# A nanobody meets a signal recognition particle protein, swap by swap

The starting design was a 122-residue nanobody set against a helical surface of its target, a signal recognition particle protein from Hyphomicrobiales, or possibly one domain of it.

Target sequence: MADTNYDLAESLGNLIAAEEFCDLSYNQDAIASFIEQKVPADDLEFVNSLDTDILYASDQLSEMSGSRKTAFCTQIKRTAKHYGFSK

Starting nanobody: QVQLVESGGGSVQPGESLRLSCQASGRLSSLNAVAWYRQAPGKQRELVARITSLGRTIYGDSAWGRFTISRDNTRNTVYLQMTSLNVEDTAVYYCNGKRPDPEYIDDFDSYWGRGTQVTVSS

The two are predicted to dock like this:
Amino acid sequence: MADTNYDLAESLGNLIAAEEFCDLSYNQDAIASFIEQKVPADDLEFVNSLDTDILYASDQLSEMSGSRKTAFCTQIKRTAKHYGFSK
Amino acid sequence: QVQLVESGGGSVQPGESLRLSCQASGRLSSLNAVAWYRQAPGKQRELVARITSLGRTIYGDSAWGRFTISRDNTRNTVYLQMTSLNVEDTAVYYCNGKRPDPEYIDDFDSYWGRGTQVTVSS
Repeated sequence: MADTNYDLAESLGNLIAAEEFCDLSYNQDAIASFIEQKVPADDLEFVNSLDTDILYASDQLSEMSGSRKTAFCTQIKRTAKHYGFSK
Repeated sequence: QVQLVESGGGSVQPGESLRLSCQASGRLSSLNAVAWYRQAPGKQRELVARITSLGRTIYGDSAWGRFTISRDNTRNTVYLQMTSLNVEDTAVYYCNGKRPDPEYIDDFDSYWGRGTQVTVSS
């Protein structure tokens, strides 16, 4: 029985939560393709964990400002571009 | 490179409590999540508890309601507070941490401790 990849759910959730925070606009088809490649179709726990991780990350991001936000979003932009989530 | 060292294991009687510690040699904040797993003789390794860098927790079925995982980044330590222990909790408990690649969210370095023995017997 395969375990849910909670580490991926956390990392992807952070990236998704950063979309609005960093003023980005992700390609939804690219996100879907990524999930199809990395997550078994019958792993419903991954989706639940991802949803929760997005909520937690969004709450934590709201406390970030200044140079910390700039550094964070600079890395988010590189990562999002790498996976084709953004232009 | 992060090294993880477990401590706090030992022998106790049913109903007693133990607190396990997992000390990181590098920055604990550099890990996405830290988890406790356990493996009893003849059984597969199973998740006991997981805590993310932001504090979200996930508990395995065997731990629900009895165990608490917590994370102290200032002490570079993750704790597992175990209460109401019973003989089925006898196992080697392992600390696991994963460090994400800063650019590739689907690549992780995985680190395991050597484990600490917990024995619950009359």

Residues are numbered sequentially along each chain, without an antibody scheme. All structures and outcomes here were computed, and real binding may differ.

All three binding loops took part. In CDR1, N32 met the target's E10 and S11. In CDR2, R50 formed salt bridges with target D7 and E10, and R56 with target D53. CDR3 laid I105 against target S11, L12, F34 and Y83, with D106 beside it paired to target K38.

Each step tried one or more swaps on the baseline, the best design up to that point.

## CDR3 and CDR2 on the target's helices

P102S+D106Y, both in CDR3, was worth a look because it severely impaired predicted binding. P102's backbone had hydrogen-bonded to target Q75, while D106 had engaged target F34, K38 and Y83. The variant could not be placed reliably. Losing the charge opposite K38 may have hurt, though the swaps were not separated.

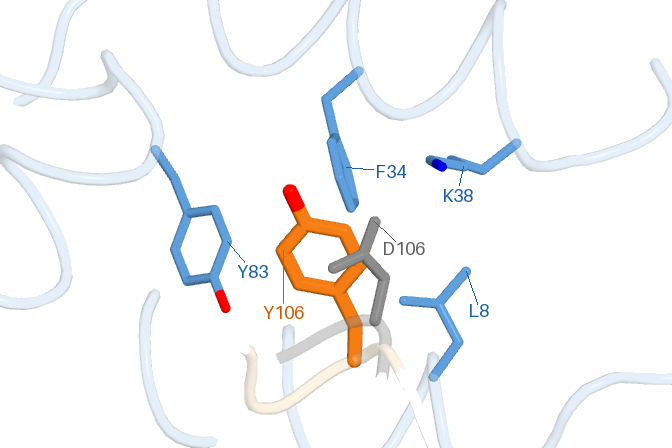
D106Y, with the old side chain in gray, the new one in orange, and target L8, F34, K38 and Y83 in blue. Here and below, any dashes link polar atoms that lie close in one sampled model; the text counts only contacts that most of the models share.

With S53Q in CDR2, the modelled complex was about as tight as the baseline's. Serine had hydrogen-bonded to target E10 through both backbone and side chain, whereas glutamine only grazed it. Those bonds seemed dispensable, but the swap offered no gain and was left behind.

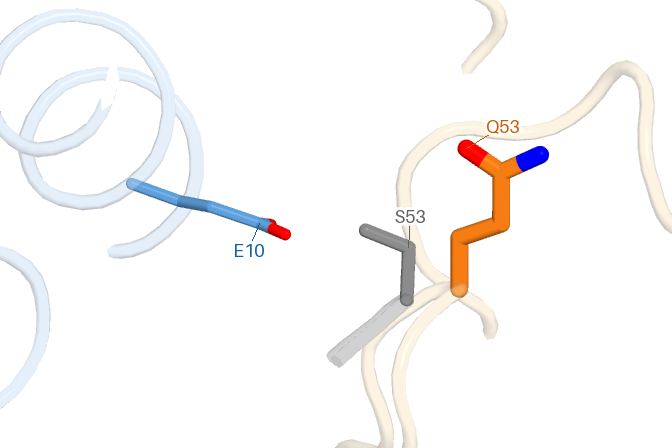
S53Q beside target E10.

Under I58K+E103D, predicted affinity moved downward. I58 in CDR2 had rested on target Y6, and E103 in CDR3 had formed a salt bridge with target R78. No dependable structure emerged, so either a charge beside the ring or a shorter acidic side chain could have been responsible.

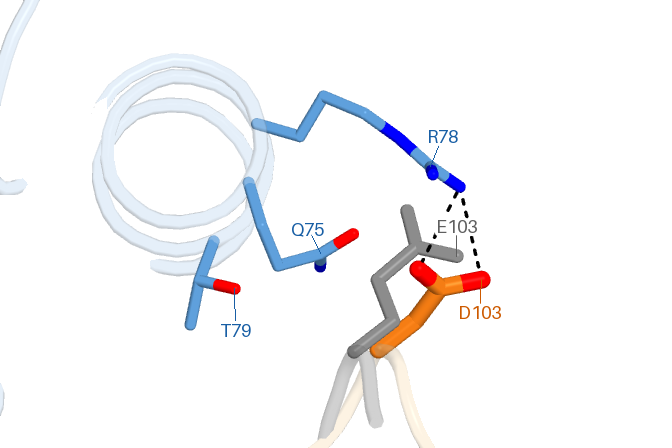
E103D near target Q75, R78 and T79.

Had the binder taken on D106S, the expected result would have been weaker binding. This time position 106 changed alone, and the binding arrangement again became uncertain. Serine can hydrogen-bond but has no charge, which suggested that aspartate's pairing with target K38, or its reach toward Y83, mattered.

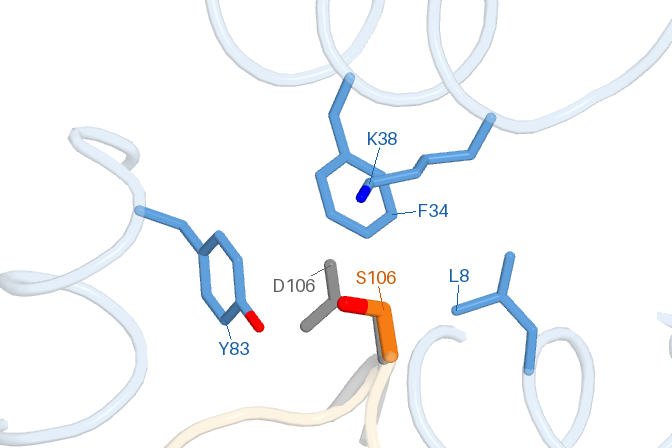
D106S among target L8, F34, K38 and Y83.

Against the target, the I105Y variant was predicted to perform worse than the baseline. Isoleucine had nestled into the largely hydrophobic patch around target L12, F34 and Y83. Tyrosine's broad ring may have fitted that space poorly, though there was no trustworthy placement to inspect.

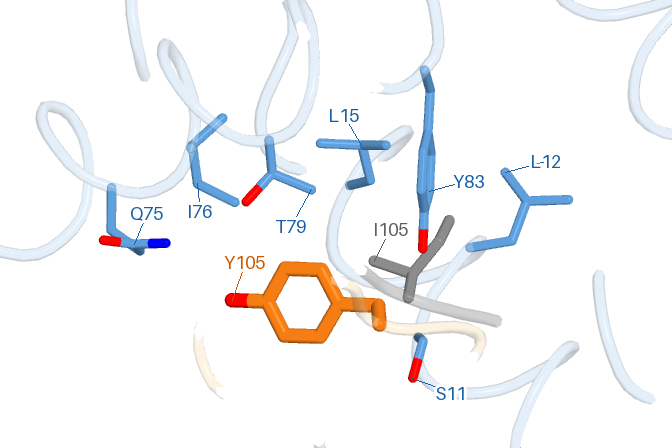
I105Y with nearby target residues, including S11, L12, L15 and Y83.

## Position 54 and the contacts around it and beyond

The binder was next altered by L54Y in CDR2, and its predicted grip tightened. Leucine had leaned on target A57 and Q60; tyrosine kept Q60 and reached Y56 in place of A57. Contact with that aromatic side chain plausibly helped. L54Y entered the baseline.

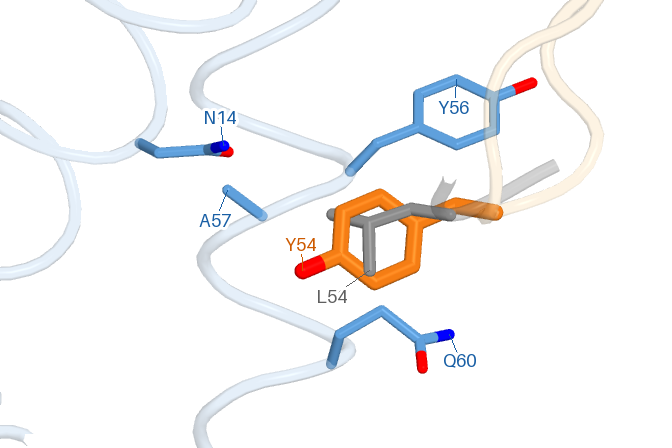
L54Y facing target N14, Y56, A57 and Q60.

Back in CDR3, I105T deserved attention because it sharply weakened predicted binding. The isoleucine's packing against target S11, L12, F34 and Y83 gave way to an unresolved arrangement. Threonine is similarly branched, but smaller and polar. Together with the tyrosine result, this suggested a patch suited to a medium-sized, fully nonpolar side chain.

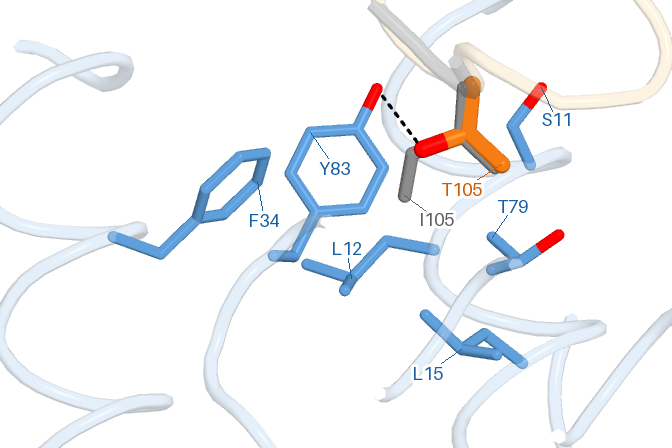
I105T among target S11, L12, L15, F34, T79 and Y83.

The complex bearing R50K in CDR2 was predicted to hold about as well as the baseline. Arginine had bridged target D7 and E10 and hydrogen-bonded to the backbone of Y6. Lysine retained only the D7 salt bridge, while binder S53 picked up a bond to E10. A positive charge may have sufficed, with neighbours compensating. R50 stayed.

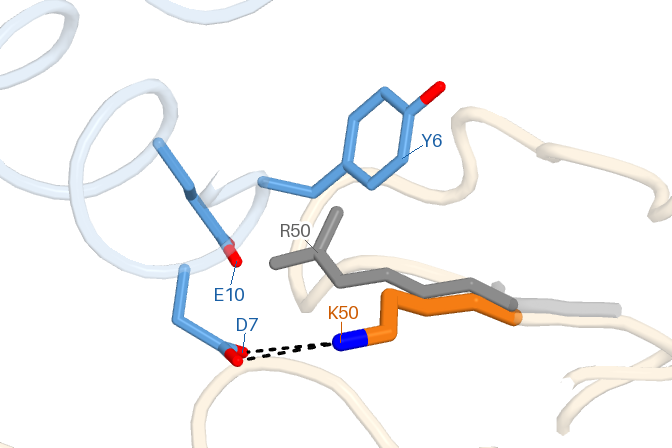
R50K opposite target Y6, D7 and E10.

Under Y54V, computed affinity hardly moved. Valine touched target Y56 and Q60 just as tyrosine had, so the earlier gain apparently did not require an aromatic ring on the binder. The baseline kept tyrosine.

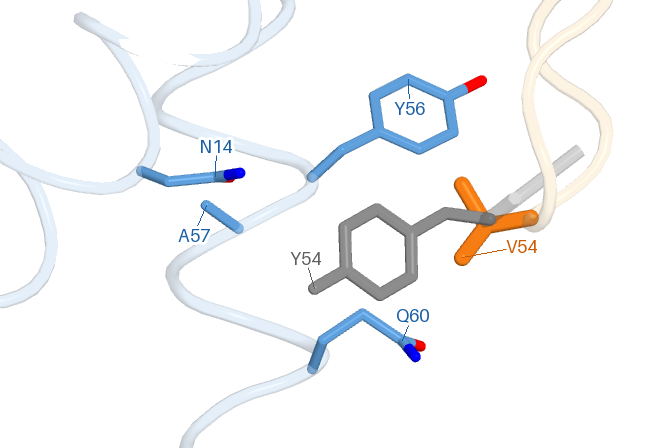
Y54V near target N14, Y56, A57 and Q60.

Giving the binder Y54D instead would, by prediction, have cost it binding strength. Tyrosine's contacts with target Y56 and Q60 had no reliable counterpart in this variant. Since leucine, tyrosine and valine were all accommodated, the likely difficulty was pressing a water-loving carboxylate against an uncharged surface.

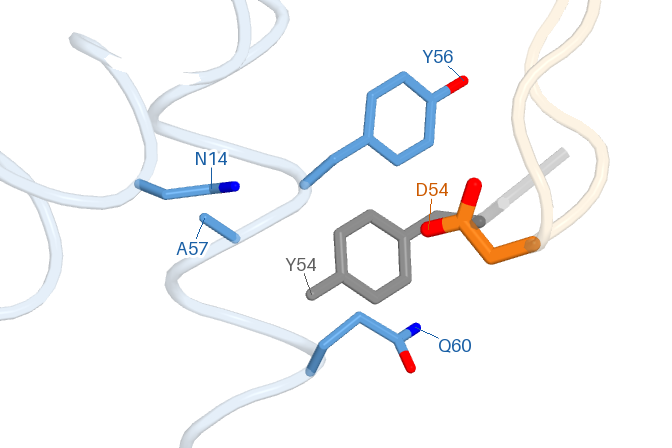
Y54D alongside target N14, Y56, A57 and Q60.

## CDR3 and CDR1 near target D7, S11 and H82

The F108I variant, changed in CDR3, outperformed the baseline in predicted binding. Phenylalanine had covered target D7, L8 and S11, while isoleucine touched only D7, so local packing did not explain the gain. A small repositioning might have: the backbones of binder A33 and S53 gained hydrogen bonds to target E10, and binder Y54 reached target N14. F108I was carried forward with L54Y.

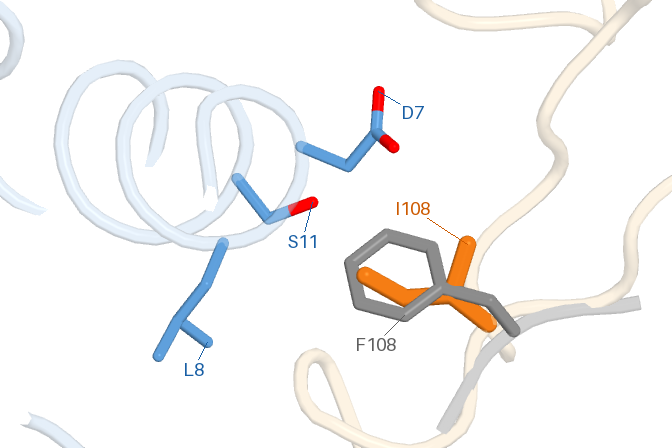
F108I beside target D7, L8 and S11.

Y104F then removed a hydroxyl from CDR3, and the modelled grip loosened. Either ring lay against target H82. Elsewhere, binder Y54 left target N14 and P102 lost its backbone bond to target Q75, while E103 gained one to target T79. These scattered shifts offered no clear cause, and the baseline was unchanged.

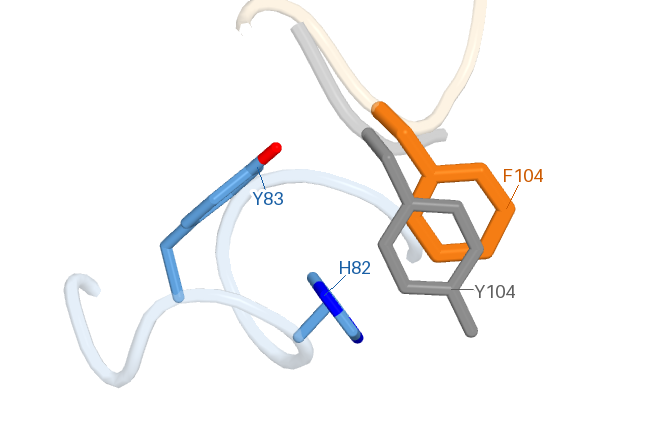
Y104F next to target H82 and Y83.

N32I+P100H, in CDR1 and CDR3, merited a look because it greatly improved predicted binding. Isoleucine stayed against target E10 but gave up asparagine's hydrogen bond to S11. Histidine settled onto target S11, which proline had only brushed, and binder I105 gained a backbone bond to the same serine. A closer fit there may explain the result, though neither swap could be credited alone. Both joined the baseline.

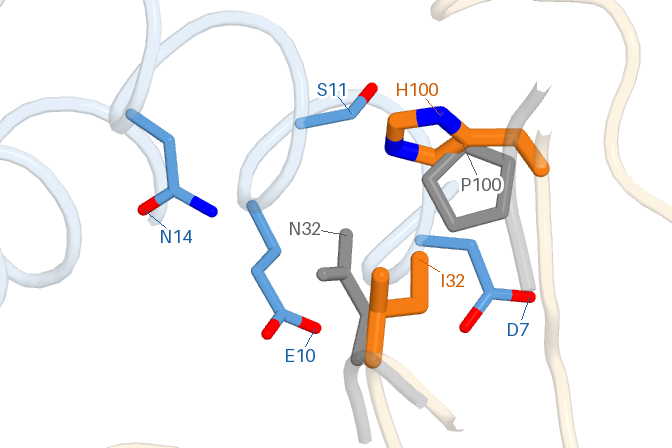
N32I+P100H with target D7, E10, S11 and N14.

## Facing the acidic target residues D7, E10 and D53

With R50N+P102F, the predicted complex was far looser than the baseline's. Phenylalanine in CDR3 extended proline's contact with target Q75 to F72 and I76. In CDR2, however, asparagine made no lasting contact where arginine had held target Y6, D7 and E10. Given that lysine had been tolerated, lost charge was a plausible cause, although P102F may have contributed.

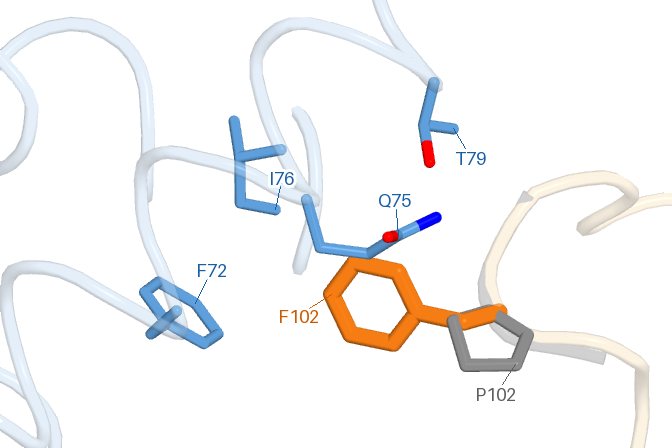
P102F near target F72, Q75, I76 and T79.

Under A33L+R50G+I58V, expected affinity fell steeply. A33 in CDR1 had sat at the fringe of target D7 and E10, R50 had paired with both, and I58 had lain against target Y6. No convincing complex emerged. Crowding at 33, lost charge at 50 and reduced packing at 58 were all possible reasons.

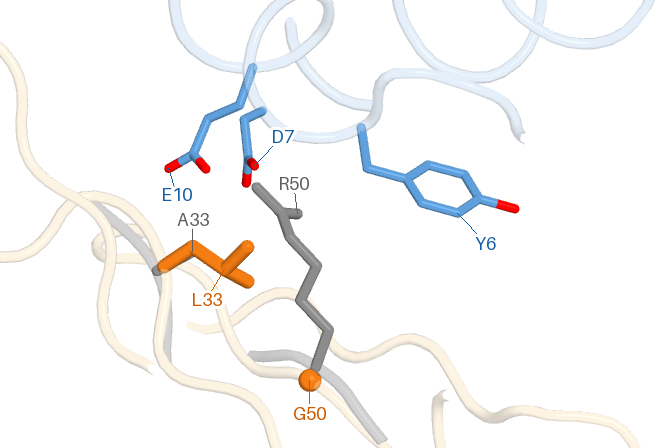
R50G and A33L, with the variant laid onto the earlier design's pose, near target Y6, D7 and E10.

Had the binder adopted A33S alone, the predicted result would have been a large loss of binding. Serine added a hydrogen bond to target D7, and binder S53 gained bonds to target E10, while I32 lost its packing there. The new bonds may not have repaid the cost of taking a hydroxyl out of water and disturbing its neighbours.

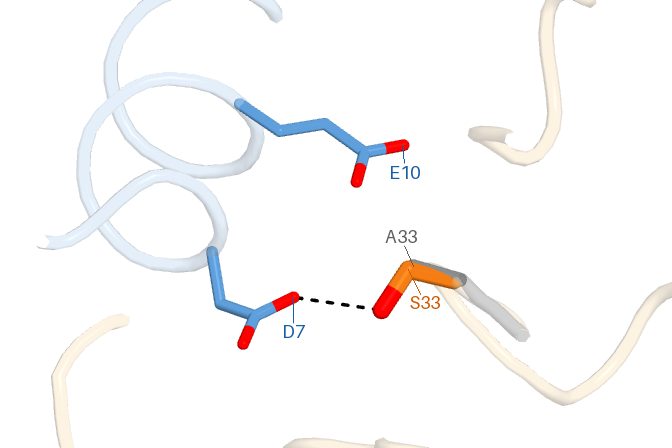
A33S beside target D7 and E10.

Against the target, the R56W variant was computed to fare far worse than the baseline. This CDR2 arginine had stretched along target S49, T52, D53 and Y56, hydrogen-bonding to S49 and forming a salt bridge with D53. With tryptophan, the binder's placement was uncertain. A rigid, neutral ring probably could not replace that combination of reach and charge.

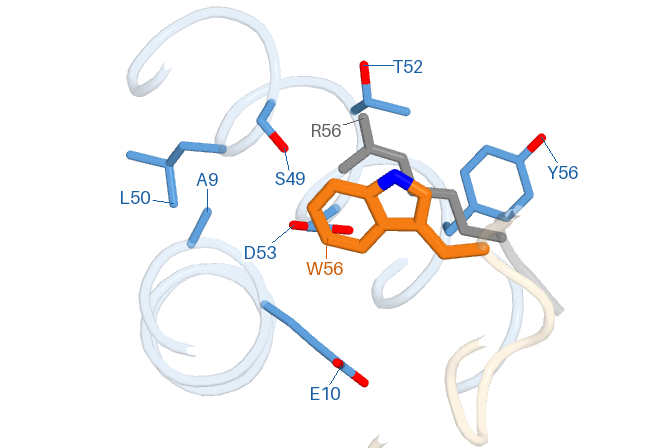
R56W, with the variant laid onto the earlier design's pose, near target residues including S49, T52, D53 and Y56.

## The packing surfaces of CDR2 and CDR3

The binder was altered by Y54L+Y104F+I108F, and its predicted grip tightened. Two of these swaps restored starting residues. L54 kept target A57 and Q60 but released N14 and Y56, while F108 spread from target D7 back onto L8 and S11. F104 remained against target H82.

All three entered the baseline. Individually, each of these residues had been the less favored option earlier, before N32I+P100H arrived. Their value apparently depended on one another or on that new setting; the contacts did not settle which.

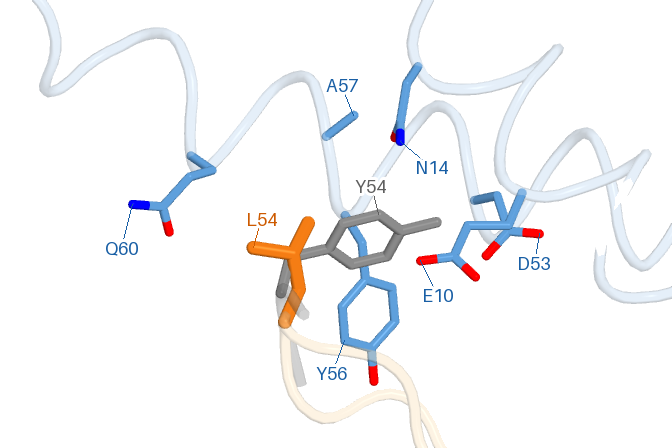
Y54L with target E10, N14, D53, Y56, A57 and Q60.

G55S in CDR2 was worth noting because it left predicted binding essentially where it was. Serine, like glycine, only skimmed target Y56, suggesting that this position contributed little directly. Binder D106 gained packing against target K38 without evident benefit, and the swap was not kept.

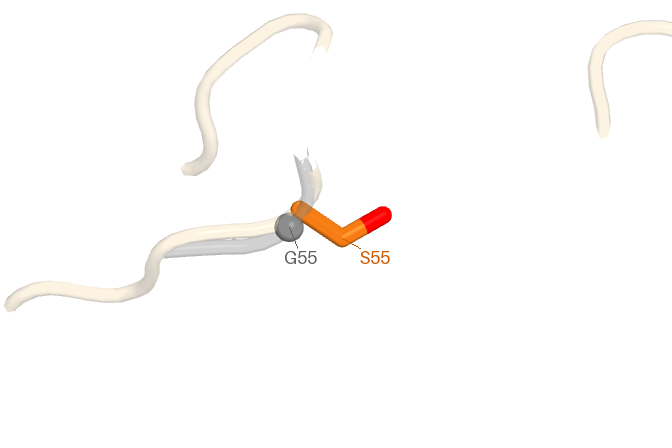
G55S, with no target residue close enough to be drawn.

## The whole interface

The best design overall carried N32I+P100H+Y104F relative to the start. Its predicted binding was far better than the starting design's, and its interface was modelled with confidence.

Final nanobody: QVQLVESGGGSVQPGESLRLSCQASGRLSSLIAVAWYRQAPGKQRELVARITSLGRTIYGDSAWGRFTISRDNTRNTVYLQMTSLNVEDTAVYYCNGKRHDPEFIDDFDSYWGRGTQVTVSS

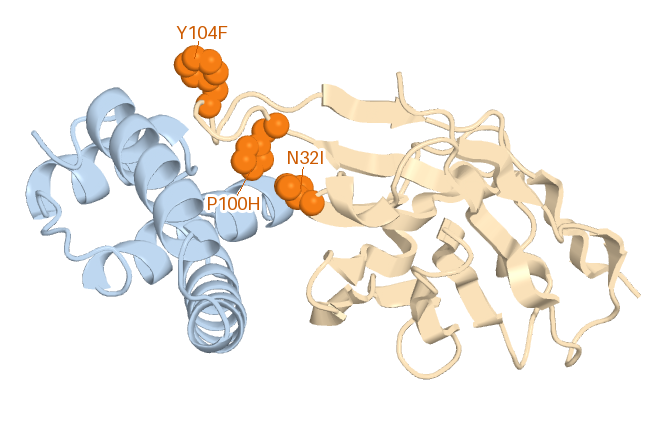
The final complex, with the target in pale blue, the binder in pale orange, and side chains that differ from the start as orange spheres.

The predictions favored a binder that answered the target's charges: arginine or lysine at 50 facing the target's D7 and E10 patch, arginine at 56 opposite target D53, and aspartate at 106 opposite target K38. Binder K98 also paired with target D7, and I58 lay against target Y6, though neither was tested alone.

For packing, they favored isoleucine at 105 against target L12, L15, F34 and Y83, and the binder's I32 and H100 together over target E10 and S11. Position 54 suited an uncharged side chain with some nonpolar surface. The best choices at 54, 104 and 108 depended on context, with leucine and two phenylalanines preferred as a set in the final design.

The changes to avoid were stripping the charge from binder positions 56 or 106, and probably 50; putting aspartate at 54; replacing I105 with tyrosine or threonine; and exchanging A33 for serine, even with the extra hydrogen bond it offered.